# Designing a minibinder against a DUF1801 domain

The target is a DUF1801 domain-containing protein from Bacteroidota.

Target sequence: MKTTLEAYYTKQPEAIRECLLALKAIVLRLDARITHVRKFQIPFFYLGNRKLAFLWVNRKKLLFGFVTDKSVLPQQEGTRKRNHFETIEINPDEDIPQEYIVARLQALITLYDECDGGMCQTAYPL

Starting binder sequence: GILRLIRRLLRLARILRWIFRLILNNRRNRRRRFRRFKRLMEEIQRSFQRLLRFAGRGGVDEEALDEVDEMAMEFMMDMMDMDDEAEKALQ

Predicted structure:
């Protein structure tokens, strides 16, 4: 019996499925602590308790999401912290922008590790 | 049409998030209430994803597709926040 996470990948057309699996491998290779689950009905990646990334086939578009977990954001008076994310569109017929994806995810991982060391500050990726 | 339904689901999700915060302030039967609430949010998320898929198959014109994308991103952010609050409350 396949998990709901495995089912997400196997239900996709072959070109999209192959691209998604390549992206999954890129993410999981970055850090042994990264876990992979189906959340919000889509493939999602965590570093410990913090949201890291997701894959989302939306309206035939393949989106790769970079998540900044709200736990690393400063609490400001009068406002509520919110998770942030940015997406890029991945064309399954073109080369995956692996260097860009790795650089963005490494920056997030570094940010999360610095927060655990007691150095939480406003650090939005540019 | 379908765009109106997507907007209504987004508004409903935001109303339920507000109700969810009221549940956080009430300690009685908190765990049972959150389980029921979490199931409801999962059903709404599934309905929203179906409508997004339908819109992507030509259910809306191309000018409206940008608005659909914005609403989809808003919905995803709301769901992440709701999940955080639900996980904290169930610990």
């Amino acid at each position: 019996m396949k998990t709901t996470l495995e089912a997400y990948y196997t239900k996709q057309p072959e070109a999209i499925r192959e691209c998604l699996l390549a992206l999954k491998a890129i993410v999981l290779r970055l850090d042994a602590r990264i876990t992979h689950v189906r959340k919000f009905q889509i493939p999602f990646f965590y570093l410990g308790n913090r949201k890291l990334a997701f894959l989302w086939v939306n309206r035939k578009k393949l989106l790769f999401g970079f998540v900044t977990d709200k736990s690393v954001l400063p609490q400001q008076e009068g406002t509520r912290k919110r998770n942030h994310f940015e997406t890029i569109e991945i064309n399954p017929d073109e080369d995956i922008p692996q260097e860009y994806i790795v650089a963005r995810l490494q920056a997030l991982i570094t940010l999360y590790d610095e927060c655990d060391g007691g150095m939480c500050q406003t650090a939005y990726p540019l | 049409g379908i765009l109106r339904l997507i907007r209504r689901l987004l508004r409903l999700a935001r109303i339920l998030r507000w109700i969810f915060r009221l549940i956080l302030n009430n300690r009685r039967n908190r765990r049972r209430r959150f389980r029921r609430f979490k199931r409801l949010m999962e059903e709404i998320q599934r309905s929203f994803q179906r409508l997004l898929r339908f819109a992507g198959r030509g259910g809306v014109d191309e000018e409206a597709l940008d608005e659909v994308d914005e609403m989809a991103m808003e919905f995803m952010m709301d769901m992440m926040d709701m999940d955080d609050e639900a996980e904290k409350a169930l610990q």

All structures and binding outcomes here are computed predictions, and none has been measured experimentally.

## Polar contacts on helices 2 and 3

The first design makes Asp84Glu in binder helix 3, where the aspartate forms salt bridges with target Lys51 and Lys70 and a hydrogen bond with Asn83. The modelled interaction gets weaker. No reliable bound structure emerges to explain why, and the starting binder remains the parent sequence, the best so far and the basis for the next design.

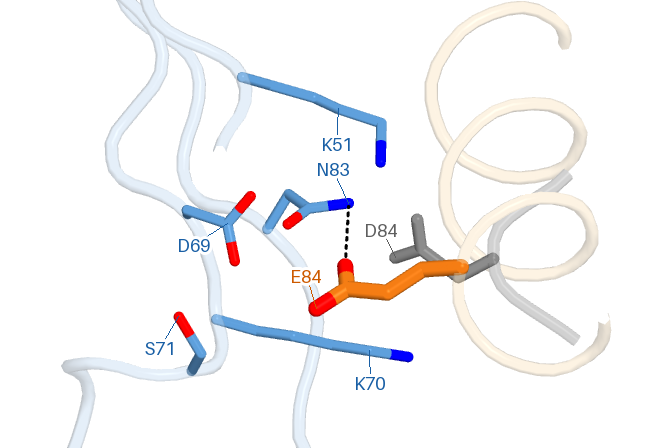
Asp84Glu near target Lys51, Lys70 and Asn83, with the old side chain gray, the new one orange and target residues blue. Only one of the repeated predictions is pictured each time, with dashes for its possible hydrogen bonds; the text follows the consensus of the predictions, so the two can differ.

Gln49His changes a helix 2 residue that only grazes target Phe40, Gln41 and Trp56. Predicted binding is greatly improved. The histidine packs against Gln41 and Trp56 and takes over from binder Gln45 a hydrogen bond to the Phe40 backbone. Its flat, polar ring probably suits a site that offers both an aromatic neighbor and a backbone partner. This design becomes the parent sequence.

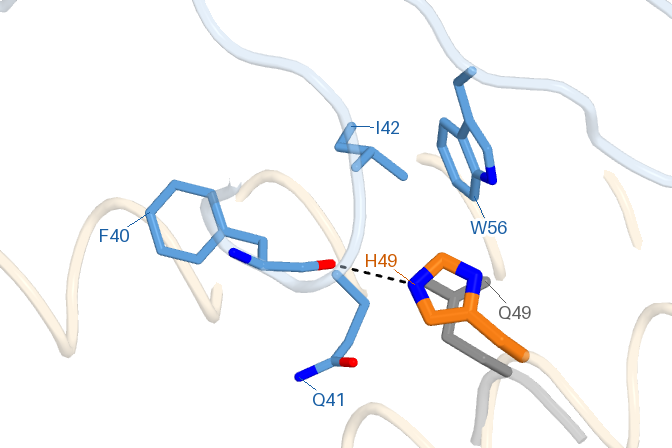
Gln49His with target Phe40, Gln41, Ile42 and Trp56.

In Gly56Glu + Glu70Gln + Asp84Glu, the binder's glycine lies at the fringe of target Arg59, its Glu70 has no lasting contact, and Asp84 pairs with the two lysines. The predicted effect is strongly negative. Glu56 reaches target Arg59 and Lys60, while Gln70 remains unengaged. Glu84 keeps its salt bridges but approaches target Asp69, a possible repulsion, although the loss cannot be assigned to one substitution.

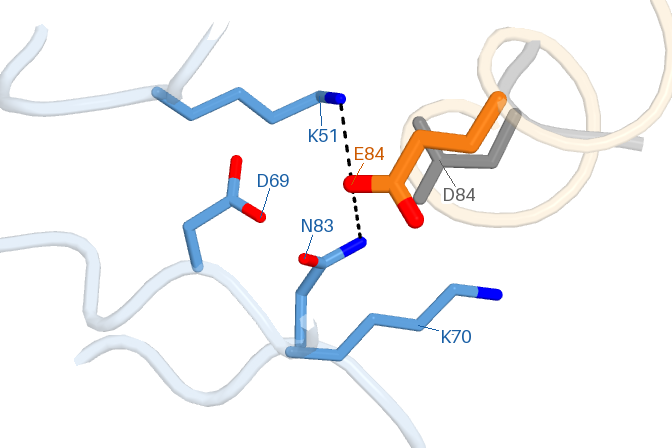
Asp84Glu among target Lys51, Asp69, Lys70 and Asn83.

## Around target Trp56 and Phe40

Ala72Leu enlarges a helix 3 residue resting on target Trp56. The substitution is expected to reduce affinity. Leucine also rests on Trp56, but binder His49 loses its backbone hydrogen bond and its packing on Gln41. The extra bulk may push helix 2 out of place.

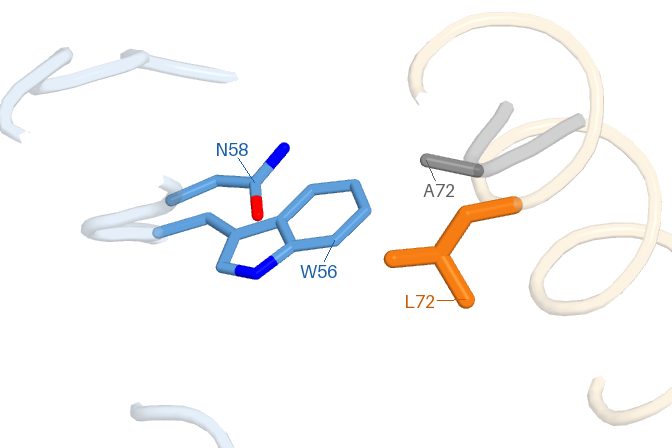
Ala72Leu beside target Trp56 and Asn58.

The next design is Gln45Gly + Gly56Glu + Met79Leu. Binder Gln45 packs on target Phe40 and Gln41 and hydrogen-bonds to the latter, Gly56 skims Arg59, and Met79 lies against Phe40. By the model, this binder is much less likely to bind. Leu79 still meets Phe40 and Glu56 packs on Arg59, but Gly45 gives up nearly all contact. Glycine also tends to destabilize helices, which may contribute.

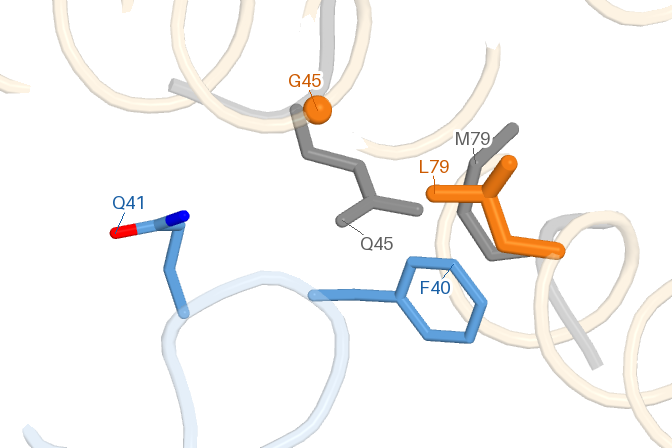
Gln45Gly and Met79Leu near target Phe40 and Gln41.

## The acidic residues of helix 3

Asp69Glu + Asp81Lys + Gln91Glu alters two interface aspartates and the binder's unengaged last residue. Asp69 forms salt bridges with target Arg59 and Lys61, while Asp81 pairs with Arg82 and hydrogen-bonds to Asn83. Predicted binding is sharply reduced, and the complex cannot be modelled with confidence. Placing lysine opposite an arginine is a plausible cause, though it is not tested alone.

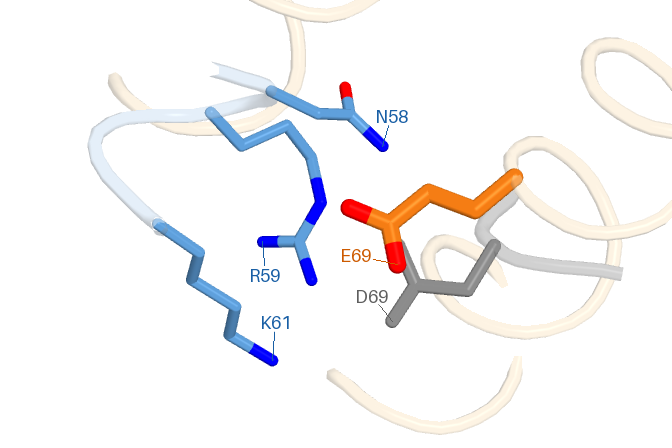
Asp69Glu, laid onto the parent sequence's pose, near target Asn58, Arg59 and Lys61.

Gln45Gly + Asp69Tyr + Asp81Tyr replaces the same aspartates, along with the glutamine that contacts target Phe40 and Gln41. The modelled interaction gets much weaker. Tyr69 packs on target Trp56 and Asn58, and Tyr81 on Arg80, but the salt bridges at both positions are gone. Aromatic packing may be a poor exchange for charge pairing, though Gly45 could share the blame.

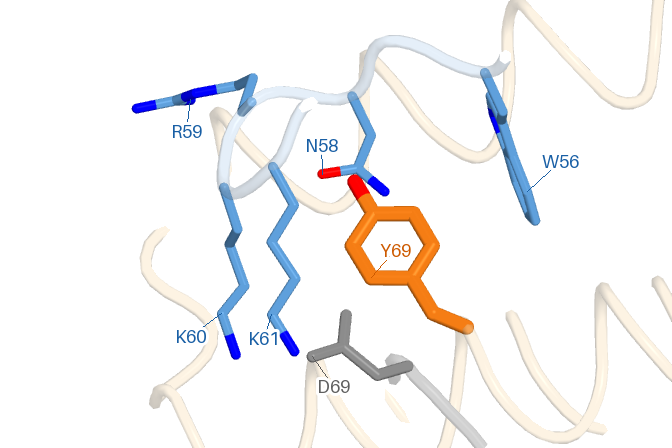
Asp69Tyr with target Trp56, Asn58, Arg59 and Lys61.

## The hydrophobic patch and its rim

Leu52Val + Met80Phe + Gln91Met touches three different environments. Binder Leu52 lightly brushes target Trp56, Asn58 and Arg59; Met80 sits in a patch that includes Phe40, Phe44, Phe54, Val67 and Phe85; Gln91 has no steady partner. A large drop in affinity is expected. Phe80 keeps the methionine's neighbors, Val52 packs on Arg59, and Met91 stays free, so the contacts do not explain the result.

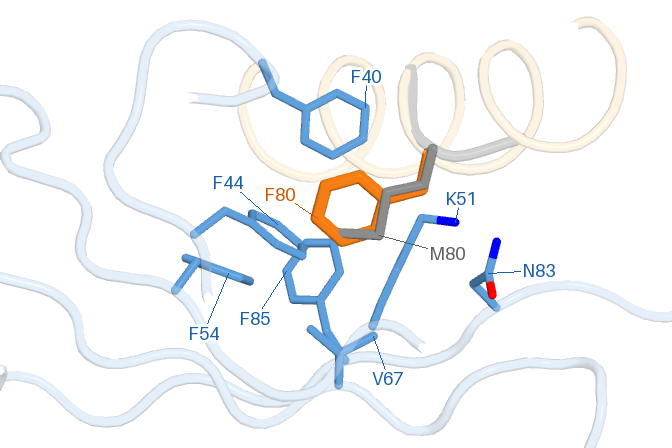
Met80Phe among target Phe40, Phe44, Phe54, Val67 and Phe85.

Asp81Trp changes only the binder residue linked to target Arg82 and Asn83. The predicted effect is negative. Tryptophan packs against Arg82, but the salt bridge and hydrogen bond disappear. Together with the lysine and tyrosine designs, this suggests that the basic loop favors an acidic partner.

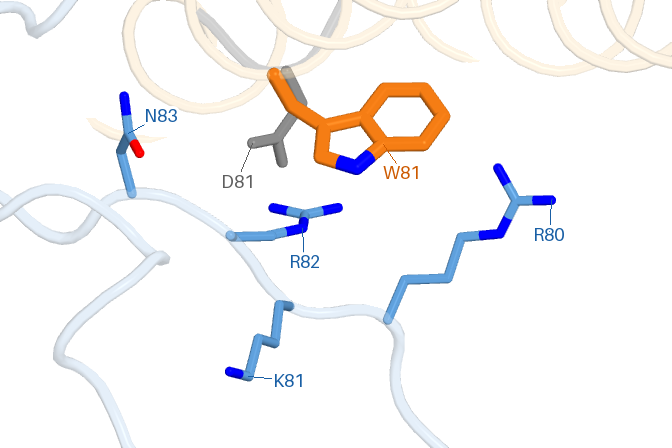
Asp81Trp beside target Arg80, Arg82 and Asn83.

Leu52Phe puts a ring in place of the binder leucine that skirts target Trp56, Asn58 and Arg59. The modelled interaction gets weaker. Phenylalanine does pack on Trp56, so the added contact offers no explanation; its shape may simply fit less well.

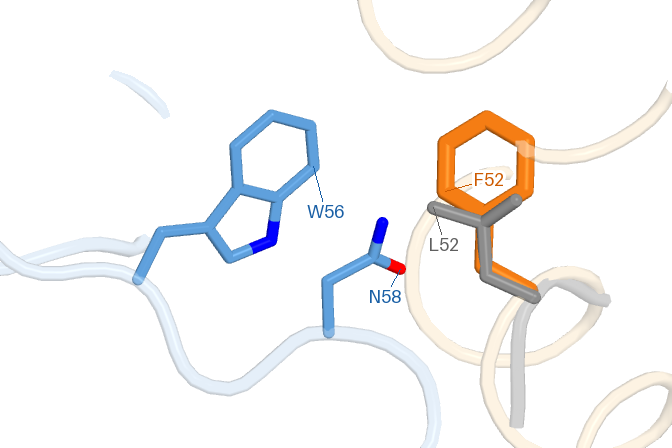
Leu52Phe next to target Trp56 and Asn58.

## Helix 1 and the edge of helix 2

Arg17Lys swaps a helix 1 residue lying near the like charge of target Arg82. Predicted binding is essentially unchanged. Lysine keeps the positive charge in the same neighborhood, presumably preserving any repulsion, and the parent sequence keeps its arginine.

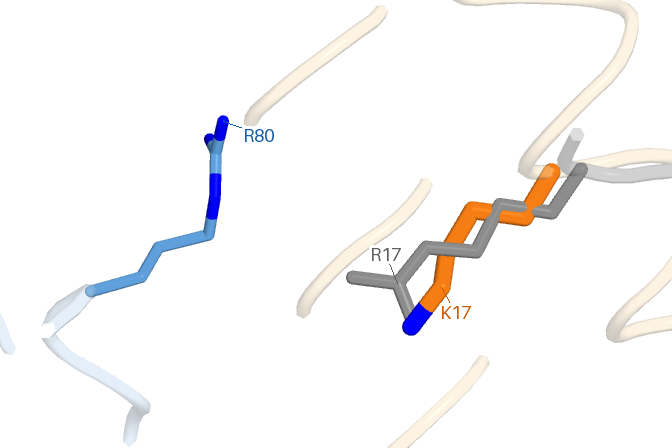
Arg17Lys with target Arg80.

Leu52Gly removes the binder side chain that borders target Trp56, Asn58 and Arg59. The model makes binding far less likely. Glycine scarcely reaches Arg59, and binder His49 loses its hydrogen bond to the Phe40 backbone. Despite its light contacts, leucine may support helix 2 and help position it.

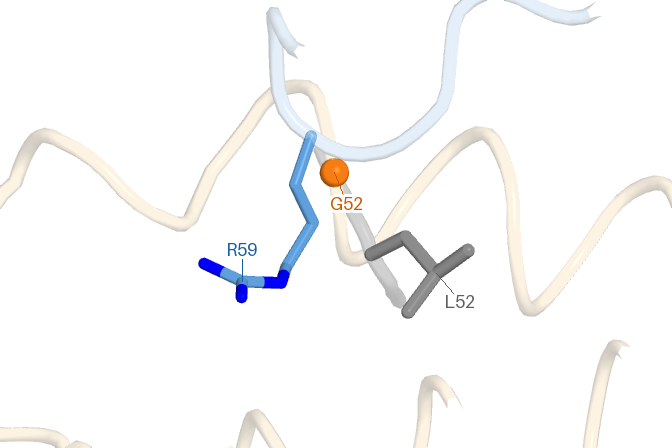
Leu52Gly near target Arg59, with the earlier binder laid onto the new pose.

## Positions 80 and 52 and their surroundings

Met80Val shortens the binder side chain in the target's phenylalanine-rich patch. The predicted effect is about neutral. The binder shifts: valine packs on target Lys39, Phe40, Phe44 and Lys51, no longer reaching Phe54, Val67, Asn83 or Phe85. Binder Met41 and Glu42 now meet Phe40, and Asp66 pairs with target Lys61, perhaps offsetting those losses and that of the His49 hydrogen bond. The substitution is not kept.

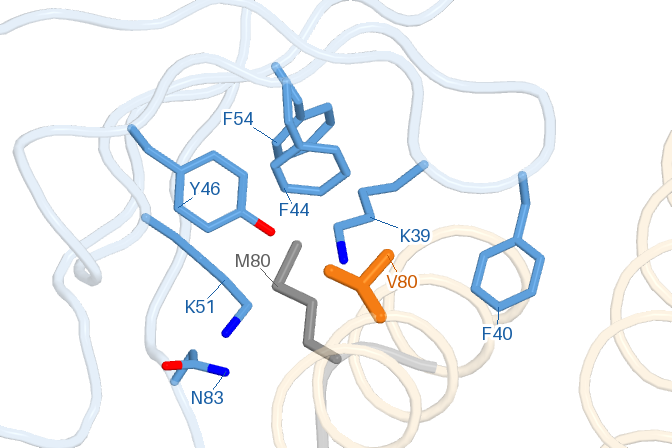
Met80Val with target Lys39, Phe40, Phe44, Lys51 and Phe54.

Leu52Ala + Glu85Asn + Gln91Leu changes peripheral binder residues: the leucine bordering target Trp56, a glutamate just touching Arg80, and the free terminus. Predicted binding is greatly reduced. Ala52 and Leu91 make no steady contact, Asn85 only grazes target Lys70 and Arg80, and the His49 hydrogen bond is lost. The result fits a preference for leucine at 52 without isolating it.

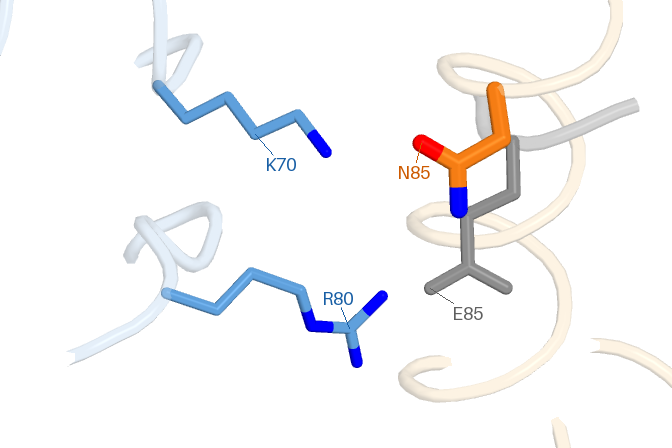
Glu85Asn near target Lys70 and Arg80.

In Gln45Ala + Phe48Val + Met80Val, binder Gln45 contacts target Phe40 and Gln41, Phe48 has no stable target contact, and Met80 occupies the hydrophobic patch. The combination is expected to enhance affinity. The binder shifts again, bringing Met41 and Glu42 onto Phe40 alongside Ala45 and Val80, while Val48 stays clear of the target. Binder Met77 now covers much of the area Met80 held, and His49 retains its hydrogen bond. Since Met80Val alone is neutral, the gain probably needs one or both helix 2 substitutions. This design becomes the parent sequence.

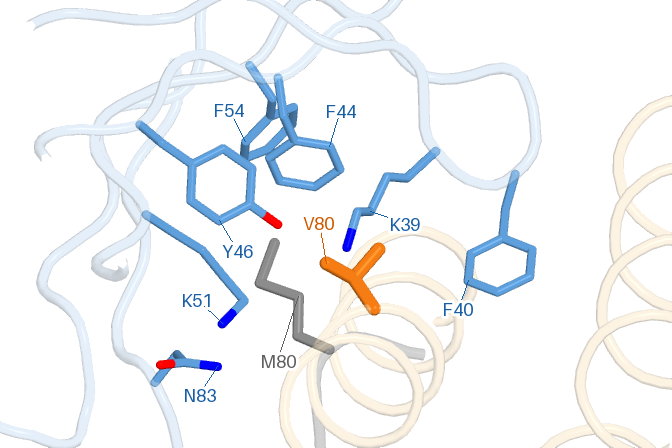
Met80Val among target Lys39, Phe40, Phe44, Tyr46 and Lys51.

## Beside target Asn58 and Arg59

Asp69Glu lengthens a binder residue that now packs on and hydrogen-bonds to target Asn58 while pairing with Arg59. The modelled interaction gets weaker. Glutamate preserves these contacts, but binder Met76 leaves Trp56, Met73 leaves Thr87, and Arg17 stops packing on Arg80. The longer side chain may hold helix 3 in a less favorable position, and aspartate is retained.

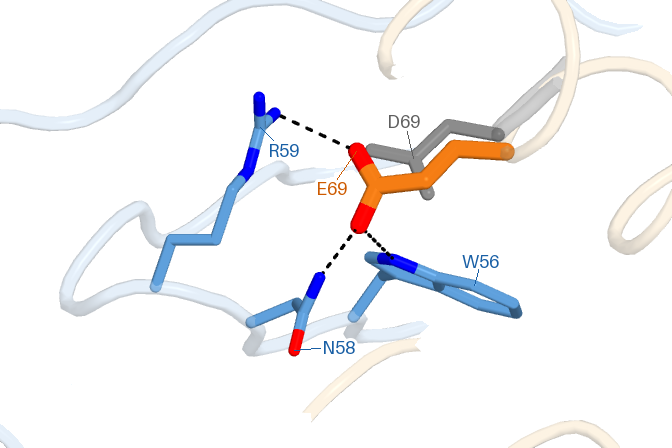
Asp69Glu with target Trp56, Asn58 and Arg59.

## What the predictions favor

The best design carries Gln45Ala + Phe48Val + Gln49His + Met80Val. It has a confidently modelled interface and is predicted to bind far better than the starting binder.

Final binder sequence: GILRLIRRLLRLARILRWIFRLILNNRRNRRRRFRRFKRLMEEIARSVHRLLRFAGRGGVDEEALDEVDEMAMEFMMDMVDMDDEAEKALQ

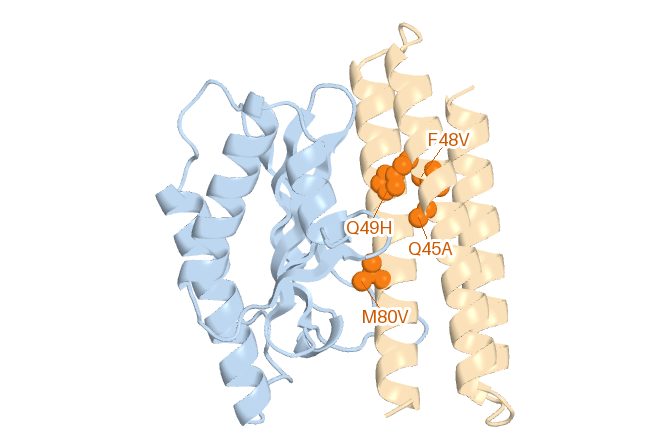
The whole final complex, with the target pale blue, the binder pale orange and side chains that differ from the start as orange spheres.

The predictions favor a hydrophobic center ringed by acidic side chains. Binder Met73, Met76, Met77, Met79 and Val80 cover the target's aromatic surface of Phe40, Phe44, Phe54, Trp56 and Phe85. Around Trp56, the model prefers histidine at binder position 49, where it also bonds to the Phe40 backbone, leucine at 52 and a small alanine at 72. Ala45 and Val80 suit the Phe40 region in combination with Val48.

At the rim, binder Asp66 and Asp69 meet target Lys61 and Arg59, Asp78 meets Arg80, and Asp81, Asp83, Asp84, Glu85 and Glu87 engage the group of Lys39, Lys51 and Lys70. The predictions argue against lengthening aspartate to glutamate at 69 or 84, trading the charge at 81 for a bulky ring, enlarging 72, or replacing Leu52 with glycine or phenylalanine.